# Antibody Fv design against a lipoyl-binding domain protein

The target was a lipoyl-binding domain-containing protein from Vagococcus acidifermentans, possibly a single domain of it. The site combined strands and loops, with a small nonpolar patch flanked by glutamates. All structures and binding outcomes here were predicted by a model, not measured.

Target sequence: MNDMKQQVTYPQLSQKSDKGMLVAWHKEVGQPVTAGEVLYEVETEKAVHQIESLYSGILAEVLKEEGEELTNGDILALIEEVVS

Starting Fv: VH: EVQLQESGPSLVKPSQTLSLTCSVTGDSITGKSWSWIRKFPGNKLEYMGYIWSERYKYYHPSLKSRISITRDTSKNQYYLQLNSVTTEDTATYYCARGQGKYWGQGTSVTVSS VL: DIVLTQSPATLSVTPGDSVSLSCRASQSVRSVLHWYQQKSHESPRLLIKYASTLLSGIPSRFSGSGSGTDFTLSINSVETEDFGMYFCQQRSGRLATFGGGTKLEIK

The two are predicted to dock like this:
């Protein structure tokens, strides 16, 4: 049985800036996440964006805290994928 | 371990500017959001605003006309200026990282003649 | 702004009692609701993050529940060190807001 942890990465939200500030997690370590659910919020110069999860599974680890700067490609969390 | 320490005057006269410093140790202030929060007599907490960088700051709308938050990365410090204070600005002022995982000890400021 | 209403304003109990403190949001904050404790002459301390996640080092007698608009902080068998103020906090958009607090005091 292979448990694969998917990396949640910070996407490019603006061509002019690849930086954001992590505002909030909408899930906690140990909680289930469904693909398409809002997983976190990030603030950029122009707006606060709600970012949806690409994966379904269990939020296994959070690697960035609220209030930390994010750069495009940063790994924010690990989701332990559960195939149903 | 991140530690925050507020410093500044404990007494300010009405119409003057309140200036406070937050000294941060245990981590660099760059790449993170830093806030000021105050607690009024009667235990009400108010999030005053934050600084993420020199270009990215956000202030509580009720304070926007008289608040300024700045930083000095070489000293690892950030600052609050609150202009034109009144007795209603009497509070304990806290610096904090982000929304408040790490807090300073707080500094009591009285605005009085 | 999202308004957080905490009740009761004061809760008087004897050590050993179990208590529940309420926080109600004026609109859904999903699970982005945090609980702080502030003892006399101390800074606020984060107890529970995301409605129910207990921070490391916080006694297991504390727990949190709820989602959307209705949230509860529970303390099972209050100890003398637990007396003080309890605040809920939410973050939606750029500005965090706090509830008005519940004072937990000795009867």
């Amino acid at each position: 049985m292979n448990d694969m942890k998917q990396q949640v990465t910070y996407p490019q939200l603006s061509q002019k800036s690849d930086k954001g500030m992590l505002v909030a997690w909408h899930k906690e370590v140990g909680q289930p996440v469904t693909a398409g659910e809002v997983l976190y919020e990030v603030e950029t110069e122009k707006a606060v964006h709600q970012i949806e999860s690409l994966y379904s599974g269990i939020l296994a680890e959070v690697l960035k805290e609220e209030g930390e700067e994010l750069t495009n490609g940063d790994i924010l969390a690990l989701i332990e994928e559960v195939v149903s | 371990e991140v530690q925050l320490q507020e410093s500044g005057p404990s007494l300010v006269k009405p119409s003057q500017t309140l200036s406070l410093t937050c000294s941060v140790t245990g981590d660099s202030i760059t790449g993170k959001s830093w806030s000021w929060i105050r607690k009024f007599p009667g235990n009400k907490l108010e999030y005053m605003g934050y600084i993420w960088s020199e270009r990215y700051k956000y202030y509580h709308p009720s304070l926007k006309s008289r608040i300024s938050i700045t930083r000095d990365t070489s000293k690892n410090q950030y600052y609050l200026q609150l202009n034109s204070v009144t007795t209603e600005d009497t509070a304990t002022y806290y610096c904090a990282r982000g929304q408040g995982k790490y807090w300073g000890q707080g500094t009591s400021v009285t605005v009085s003649s | 702004d999202i308004v957080l209403t905490q009740s009761p304003a004061t809760l008087s109990v004897t050590p050993g009692d179990s208590v529940s403190l309420s926080c109600r949001a004026s609109q859904s904050v999903r699970s982005v609701l945090h609980w702080y404790q502030q003892k006399s002459h101390e800074s606020p301390r984060l107890l529970i993050k995301y409605a129910s996640t207990l921070l490391s080092g916080i006694p297991s007698r504390f727990s949190g529940s709820g989602s959307g608009t209705d949230f509860t902080l529970s303390i099972n068998s209050v100890e003398t060190e637990d007396f003080g103020m309890y605040f809920c906090q939410q973050r939606s958009g750029r500005l965090a807001t706090f509830g008005g607090g519940t004072k937990l005091e000795i009867k």

H: and L: mark the binder's heavy and light chains, and unprefixed residues belong to the target. Numbering runs sequentially along each chain, without an antibody scheme. Each round edited the template, meaning the best design so far, and was compared with it.

## Round 1

L:R91T and L:G93N changed CDR-L3, where L:Arg91 had grazed Val23 and L:Gly93 lay loosely against Val23, Glu41 and Val48. In the model, the pair appeared to leave the binder worse at binding. No reliable pose emerged, so the cause was unclear, and both edits were dropped.

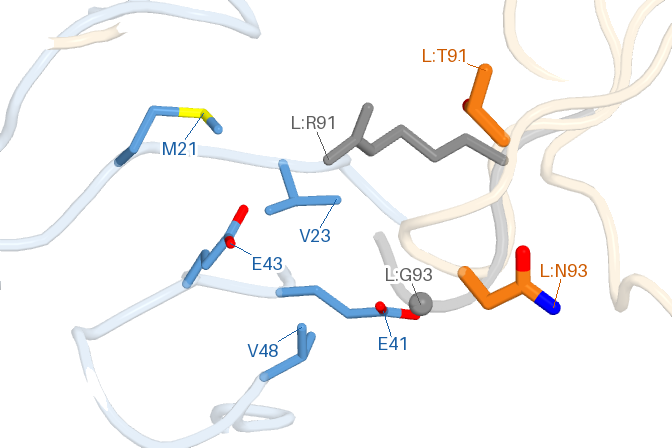
L:R91T and L:G93N overlaid on the template's pose near Val23, Glu41 and Val48, with old side chains gray, new ones orange and target residues blue. The close-ups each come from a single predicted structure, whose polar contacts are dashed; the discussion ignores those that don't recur across predictions.

## Round 2

L:S31A replaced a CDR-L1 serine with no stable target contact, and L:R91S shortened the arginine grazing Val23. When they were introduced, predicted binding held steady. L:Ala31 made no lasting contact and L:Ser91 only brushed Val23 and Ala24, suggesting that neither position contributed much. The template stayed.

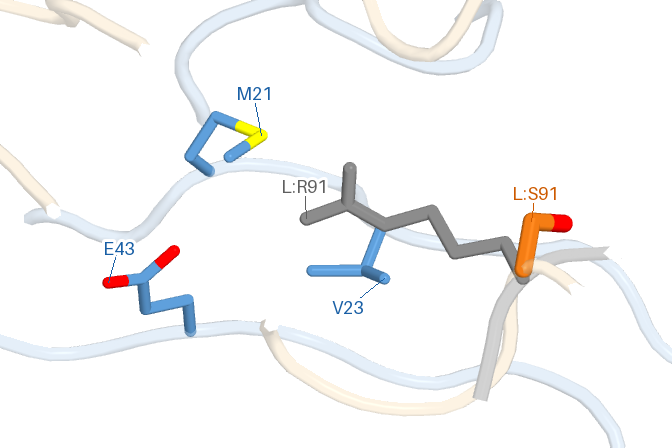
L:R91S beside Met21, Val23 and Glu43.

## Round 3

H:R55Y replaced a CDR-H2 arginine salt-bridged to Glu45, while L:S31V revisited the unengaged serine. The computed outcome was essentially no change, and neither edit was kept. H:Tyr55 found no steady partner and L:Val31 just reached His26, so the salt bridge seemed dispensable in this pairing.

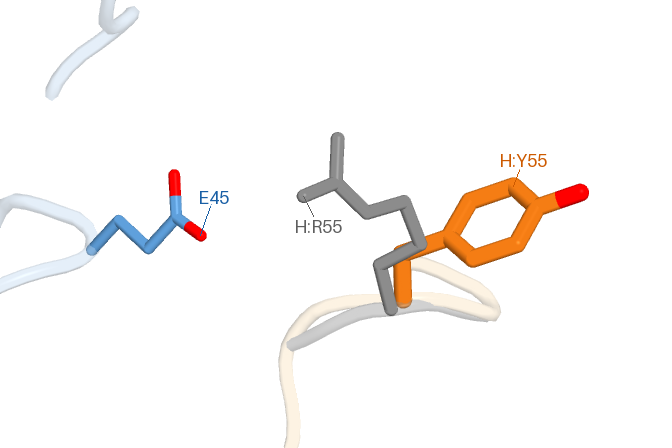
H:R55Y near Glu45.

## Round 4

H:G98F and H:Q99S altered CDR-H3, where H:Gly98 had skimmed Gly67 and H:Gln99 had no consistent contact. The modelled binder came out far better at binding and became the template.

H:Phe98 packed against Met21, Glu66 and Gly67, and H:Ser99 hydrogen-bonded to Glu65. H:Ser33 gained a hydrogen bond to the Gly67 backbone, though some packing elsewhere was lost. The ring probably covered nonpolar surface that glycine had left open, but this round could not divide the credit.

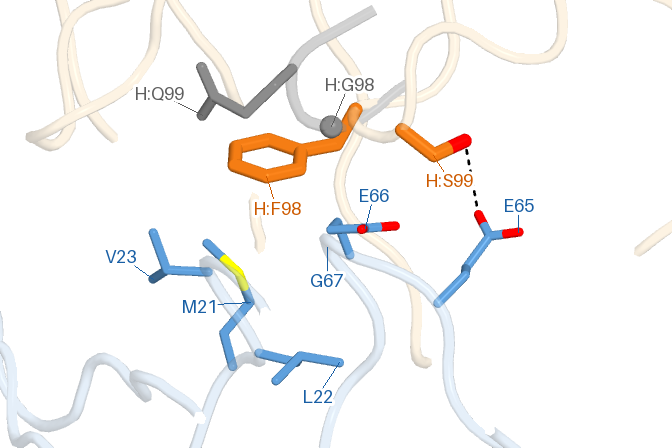
H:G98F and H:Q99S with Met21, Val23, Glu65, Glu66 and Gly67.

## Round 5

H:S33V changed a CDR-H1 serine that rested on Gly67 and bonded to its backbone through both main chain and side chain. With this edit, predicted binding declined sharply, and the serine stayed. H:Val33 kept the main-chain bond and packed on Met21 and Gly67, but lacked the hydroxyl. Its branched side chain may have been too wide so close to the target backbone.

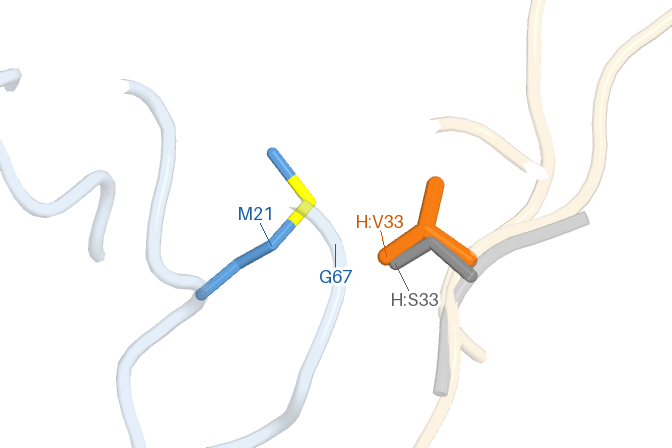
H:S33V beside Met21 and Gly67.

## Round 6

H:S33Y put an aromatic ring in place of the same serine against Gly67. The predicted result was a large loss, and the edit was discarded. The model could not place the binder confidently, consistent with too little room for a ring.

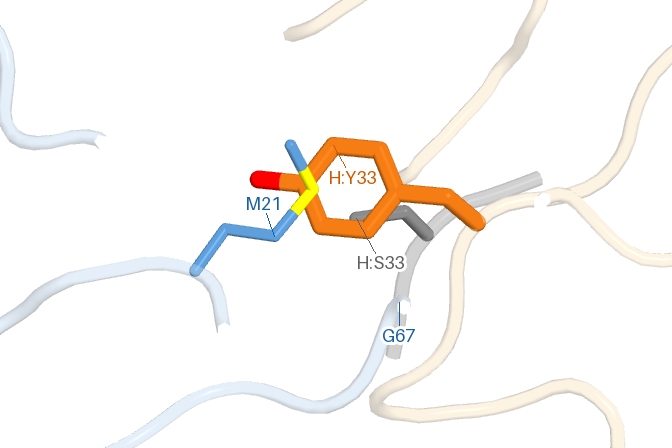
H:S33Y with Met21 and Gly67.

## Round 7

H:Y50M replaced a CDR-H2 tyrosine that packed on Met21 and hydrogen-bonded to Glu43. L:R94L replaced a CDR-L3 arginine that lay against Glu43 and Lys46, salt-bridging the first and bonding to the backbone of the second. In the model, the pair weakened binding, so the template stayed.

H:Met50 hardly reached Met21, and L:Leu94 only packed on Glu43. That carboxylate had lost two polar partners, which a new salt bridge from L:Lys49 to Glu66 apparently did not offset.

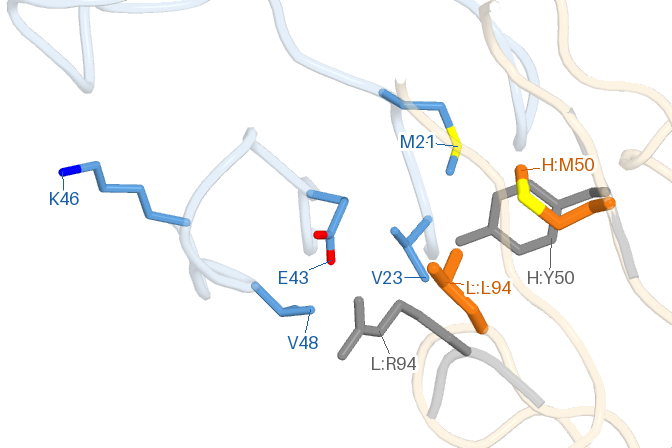
H:Y50M and L:R94L around Met21, Glu43 and Lys46.

## Round 8

H:S33R and H:S99V replaced the serines bonded to Gly67 and Glu65, respectively. Once they were introduced, predicted binding fell steeply, and neither was retained. There was no dependable pose to inspect. Crowding at H:33, loss of the H:99 hydroxyl, or both could have been responsible.

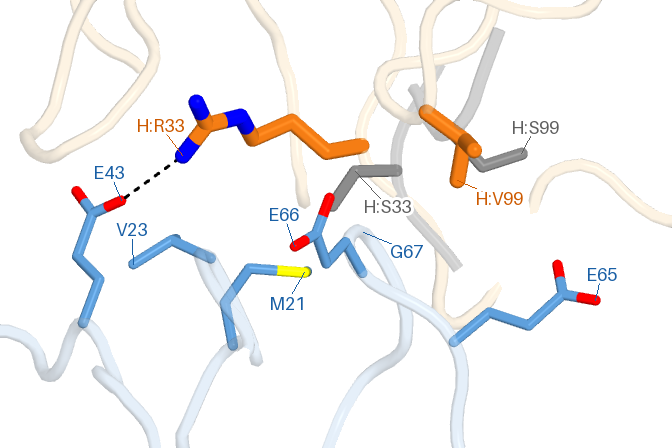
H:S33R and H:S99V near Met21, Glu65 and Gly67.

## Round 9

H:S33A trimmed the serine against Gly67, and L:S52K replaced a CDR-L2 serine with no regular contact. The computed outcome was an improvement, and both edits entered the template.

H:Ala33 kept the main-chain bond and packed on Met21 and Gly67, while L:Lys52 lightly touched Glu28. H:Trp52 exchanged a hydrogen bond to Glu69 for one to Glu43. Either a snug methyl or added positive charge could have helped. The hydroxyl was evidently not essential, pointing to size as valine's problem.

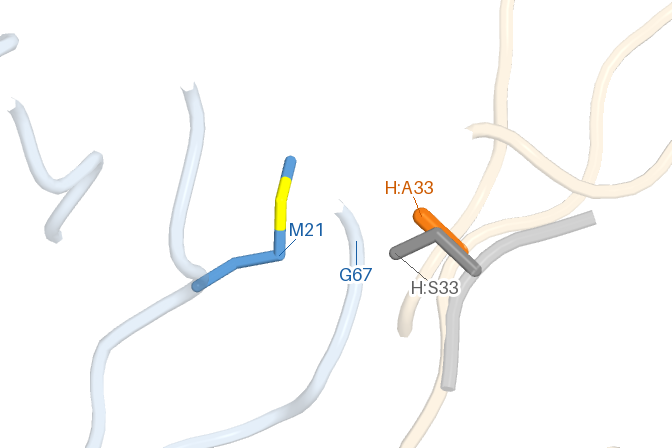
H:S33A beside Met21 and Gly67.

## Round 10

H:Y50H changed the tyrosine that now packed on Met21 and Glu43 and hydrogen-bonded to the latter. In the model, the edit improved binding, and it was carried forward. H:His50 kept the same contacts, so they did not explain the gain directly. Its smaller polar ring may have allowed a closer fit, as H:Trp52 now also packed on Thr44.

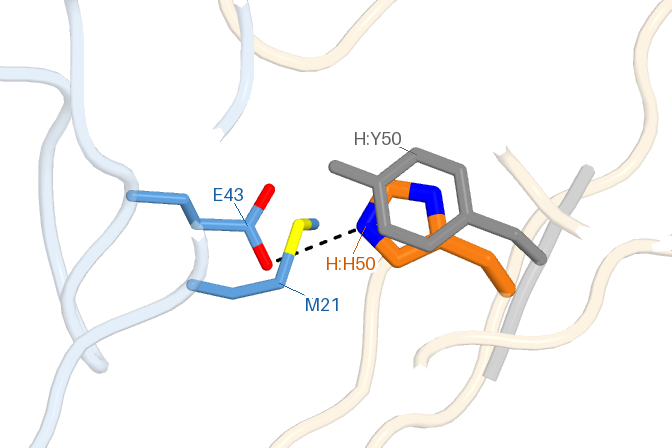
H:Y50H with Met21 and Glu43.

## Round 11

H:K101R replaced a CDR-H3 lysine salt-bridged to Glu65. When it was introduced, predicted binding stayed about level, and the lysine was kept. H:Arg101 made no persistent contact. The bridge may have mattered little because Glu65 had other partners in this loop.

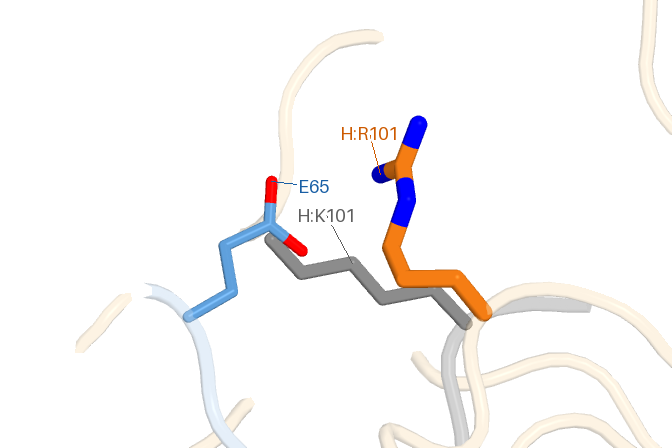
H:K101R near Glu65.

## Round 12

H:H50Y restored tyrosine at the position contacting Met21 and Glu43, and H:K101R again replaced the lysine paired with Glu65. The modelled outcome was a loss, leaving the template unchanged.

Both new residues matched their predecessors' contacts, this time including the Glu65 bridge. However, H:Trp52 lost Thr44 and H:Arg55 lost its bridge to Glu45. Since H:K101R alone had been neutral, tyrosine was the likelier cause.

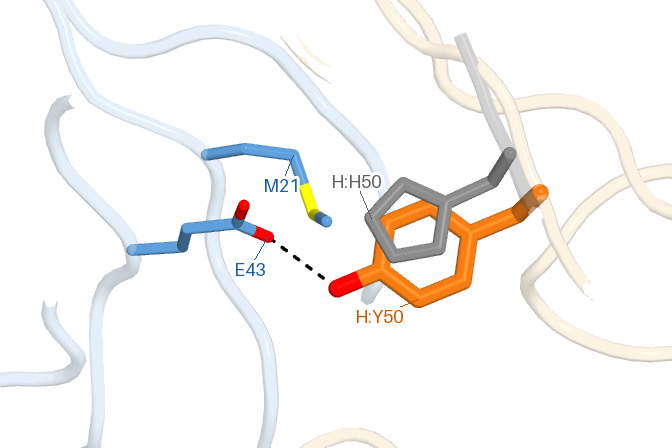
H:H50Y beside Met21 and Glu43.

## Round 13

L:R30L replaced a CDR-L1 arginine that packed on His26. In the model, it left the binder no better or worse at binding, and it was not adopted. L:Leu30 also packed on His26, suggesting that this contact did not need a charge.

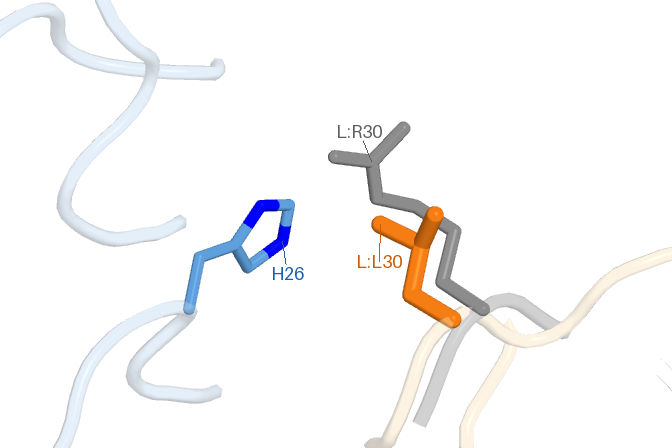
L:R30L next to His26.

## Round 14

H:W52F shrank a CDR-H2 tryptophan that spanned Lys19, Gly20, Met21, Glu43, Thr44 and Glu69 and hydrogen-bonded to Glu43. H:F98G removed the ring covering Met21, Val23, Glu66 and Gly67. With both introduced, predicted binding dropped greatly, and the template stayed.

H:Phe52 held only Gly20 and Met21 and had no indole NH to donate, while H:Gly98 merely skimmed Gly67. Lost packing on both sides of Met21 probably outweighed a new salt bridge from L:Arg91 to Glu43.

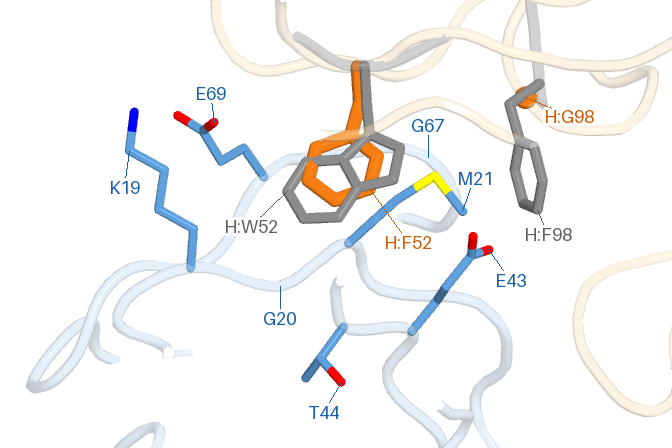
H:W52F and H:F98G with Lys19, Gly20, Met21, Glu43, Thr44, Gly67 and Glu69.

## Round 15

H:Y58F removed the hydroxyl of a CDR-H2 tyrosine grazing Glu43, and H:F98M replaced the ring over Met21, Val23, Glu66 and Gly67. The predicted effect on binding was a loss, so both were dropped. H:Phe58 still grazed Glu43, whereas H:Met98 retained only Met21 and Val23. A flexible chain may have covered the patch less well than a flat ring, although the edits were not separated.

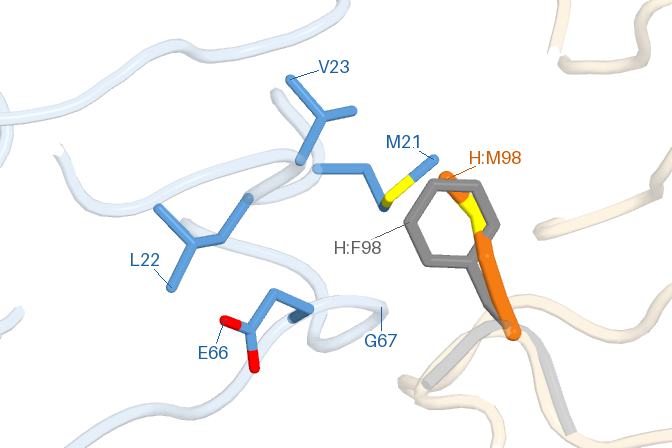
H:F98M beside Met21, Val23, Glu66 and Gly67.

## Round 16

H:F98H alone exchanged that same phenylalanine for a smaller, polar ring. In the model, this left the binder far worse at binding, and phenylalanine stayed. H:His98 packed only on Met21, while H:His50 lost its packing on Met21 and L:Arg91 on Val23. The patch seemed to need hydrophobic bulk as well as ring shape.

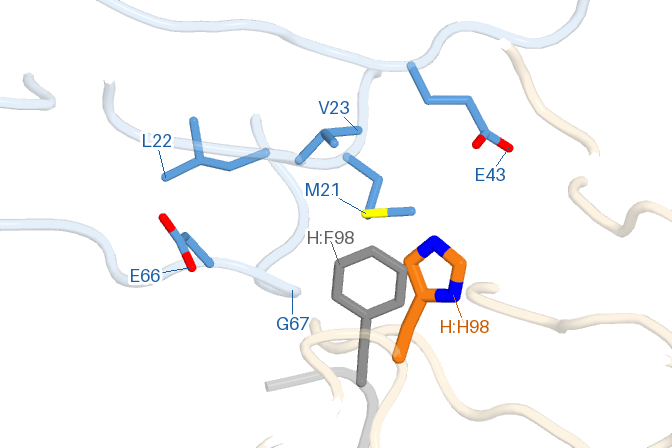
H:F98H near Met21, Val23, Glu66 and Gly67.

## Round 17

H:A33L enlarged the alanine against Met21 and Gly67, and H:S99G removed the side chain that packed on and bonded to Glu65. When they were introduced, predicted binding declined markedly, and neither was kept.

H:Leu33 preserved alanine's contacts, but H:Gly99 only brushed Glu66. H:His50 lost its packing on Met21 and Glu43, and H:Trp52 shifted its hydrogen bond back to Glu69. Leucine may have displaced these neighbours, though the lost serine could also have contributed.

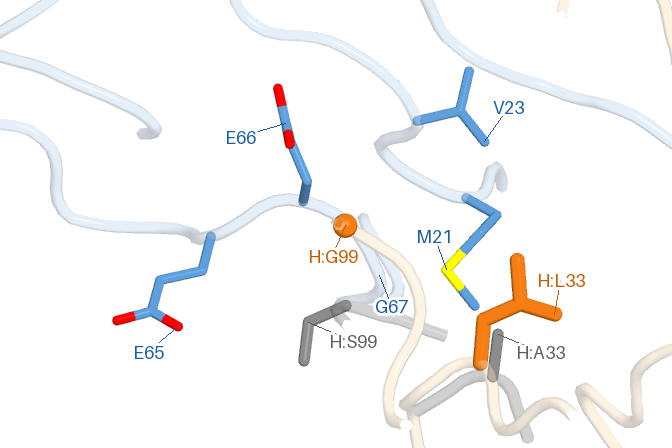
H:A33L and H:S99G with Met21, Glu65, Glu66 and Gly67.

## Final design and site preferences

The best design came from round 10 and carried H:S33A, H:Y50H, H:G98F, H:Q99S and L:S52K. Its interface was modelled confidently, and its predicted binding was far better than the starting Fv's.

Final Fv: VH: EVQLQESGPSLVKPSQTLSLTCSVTGDSITGKAWSWIRKFPGNKLEYMGHIWSERYKYYHPSLKSRISITRDTSKNQYYLQLNSVTTEDTATYYCARFSGKYWGQGTSVTVSS VL: DIVLTQSPATLSVTPGDSVSLSCRASQSVRSVLHWYQQKSHESPRLLIKYAKTLLSGIPSRFSGSGSGTDFTLSINSVETEDFGMYFCQQRSGRLATFGGGTKLEIK

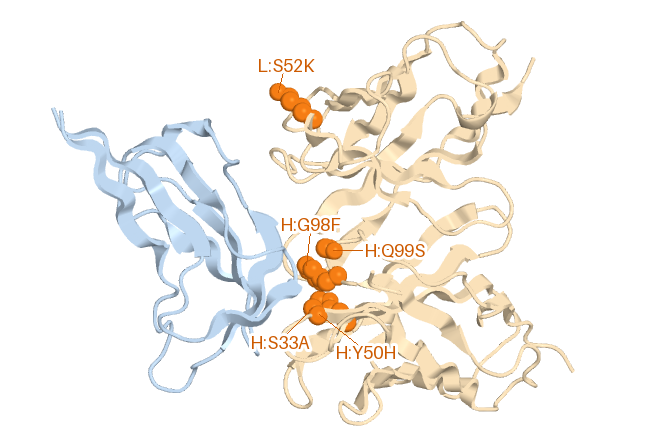
The final complex, with the target pale blue, the binder pale orange and side chains changed from the start as orange spheres.

The predictions favored close packing around Met21 and Gly67. That meant a large hydrophobic ring at H:98, the compact polar histidine at H:50, and alanine or serine at H:33, where the main chain bonded to Gly67. Tryptophan at H:52 and serine at H:99, bonding to Glu43 and Glu65, also looked worth keeping, though neither was tested alone. Individual charges at H:55, H:101 and L:30 seemed to matter less.

The changes to avoid, according to the model, were valine or anything larger at H:33, a smaller or polar residue at H:98, and stripping Glu43 of its polar partners.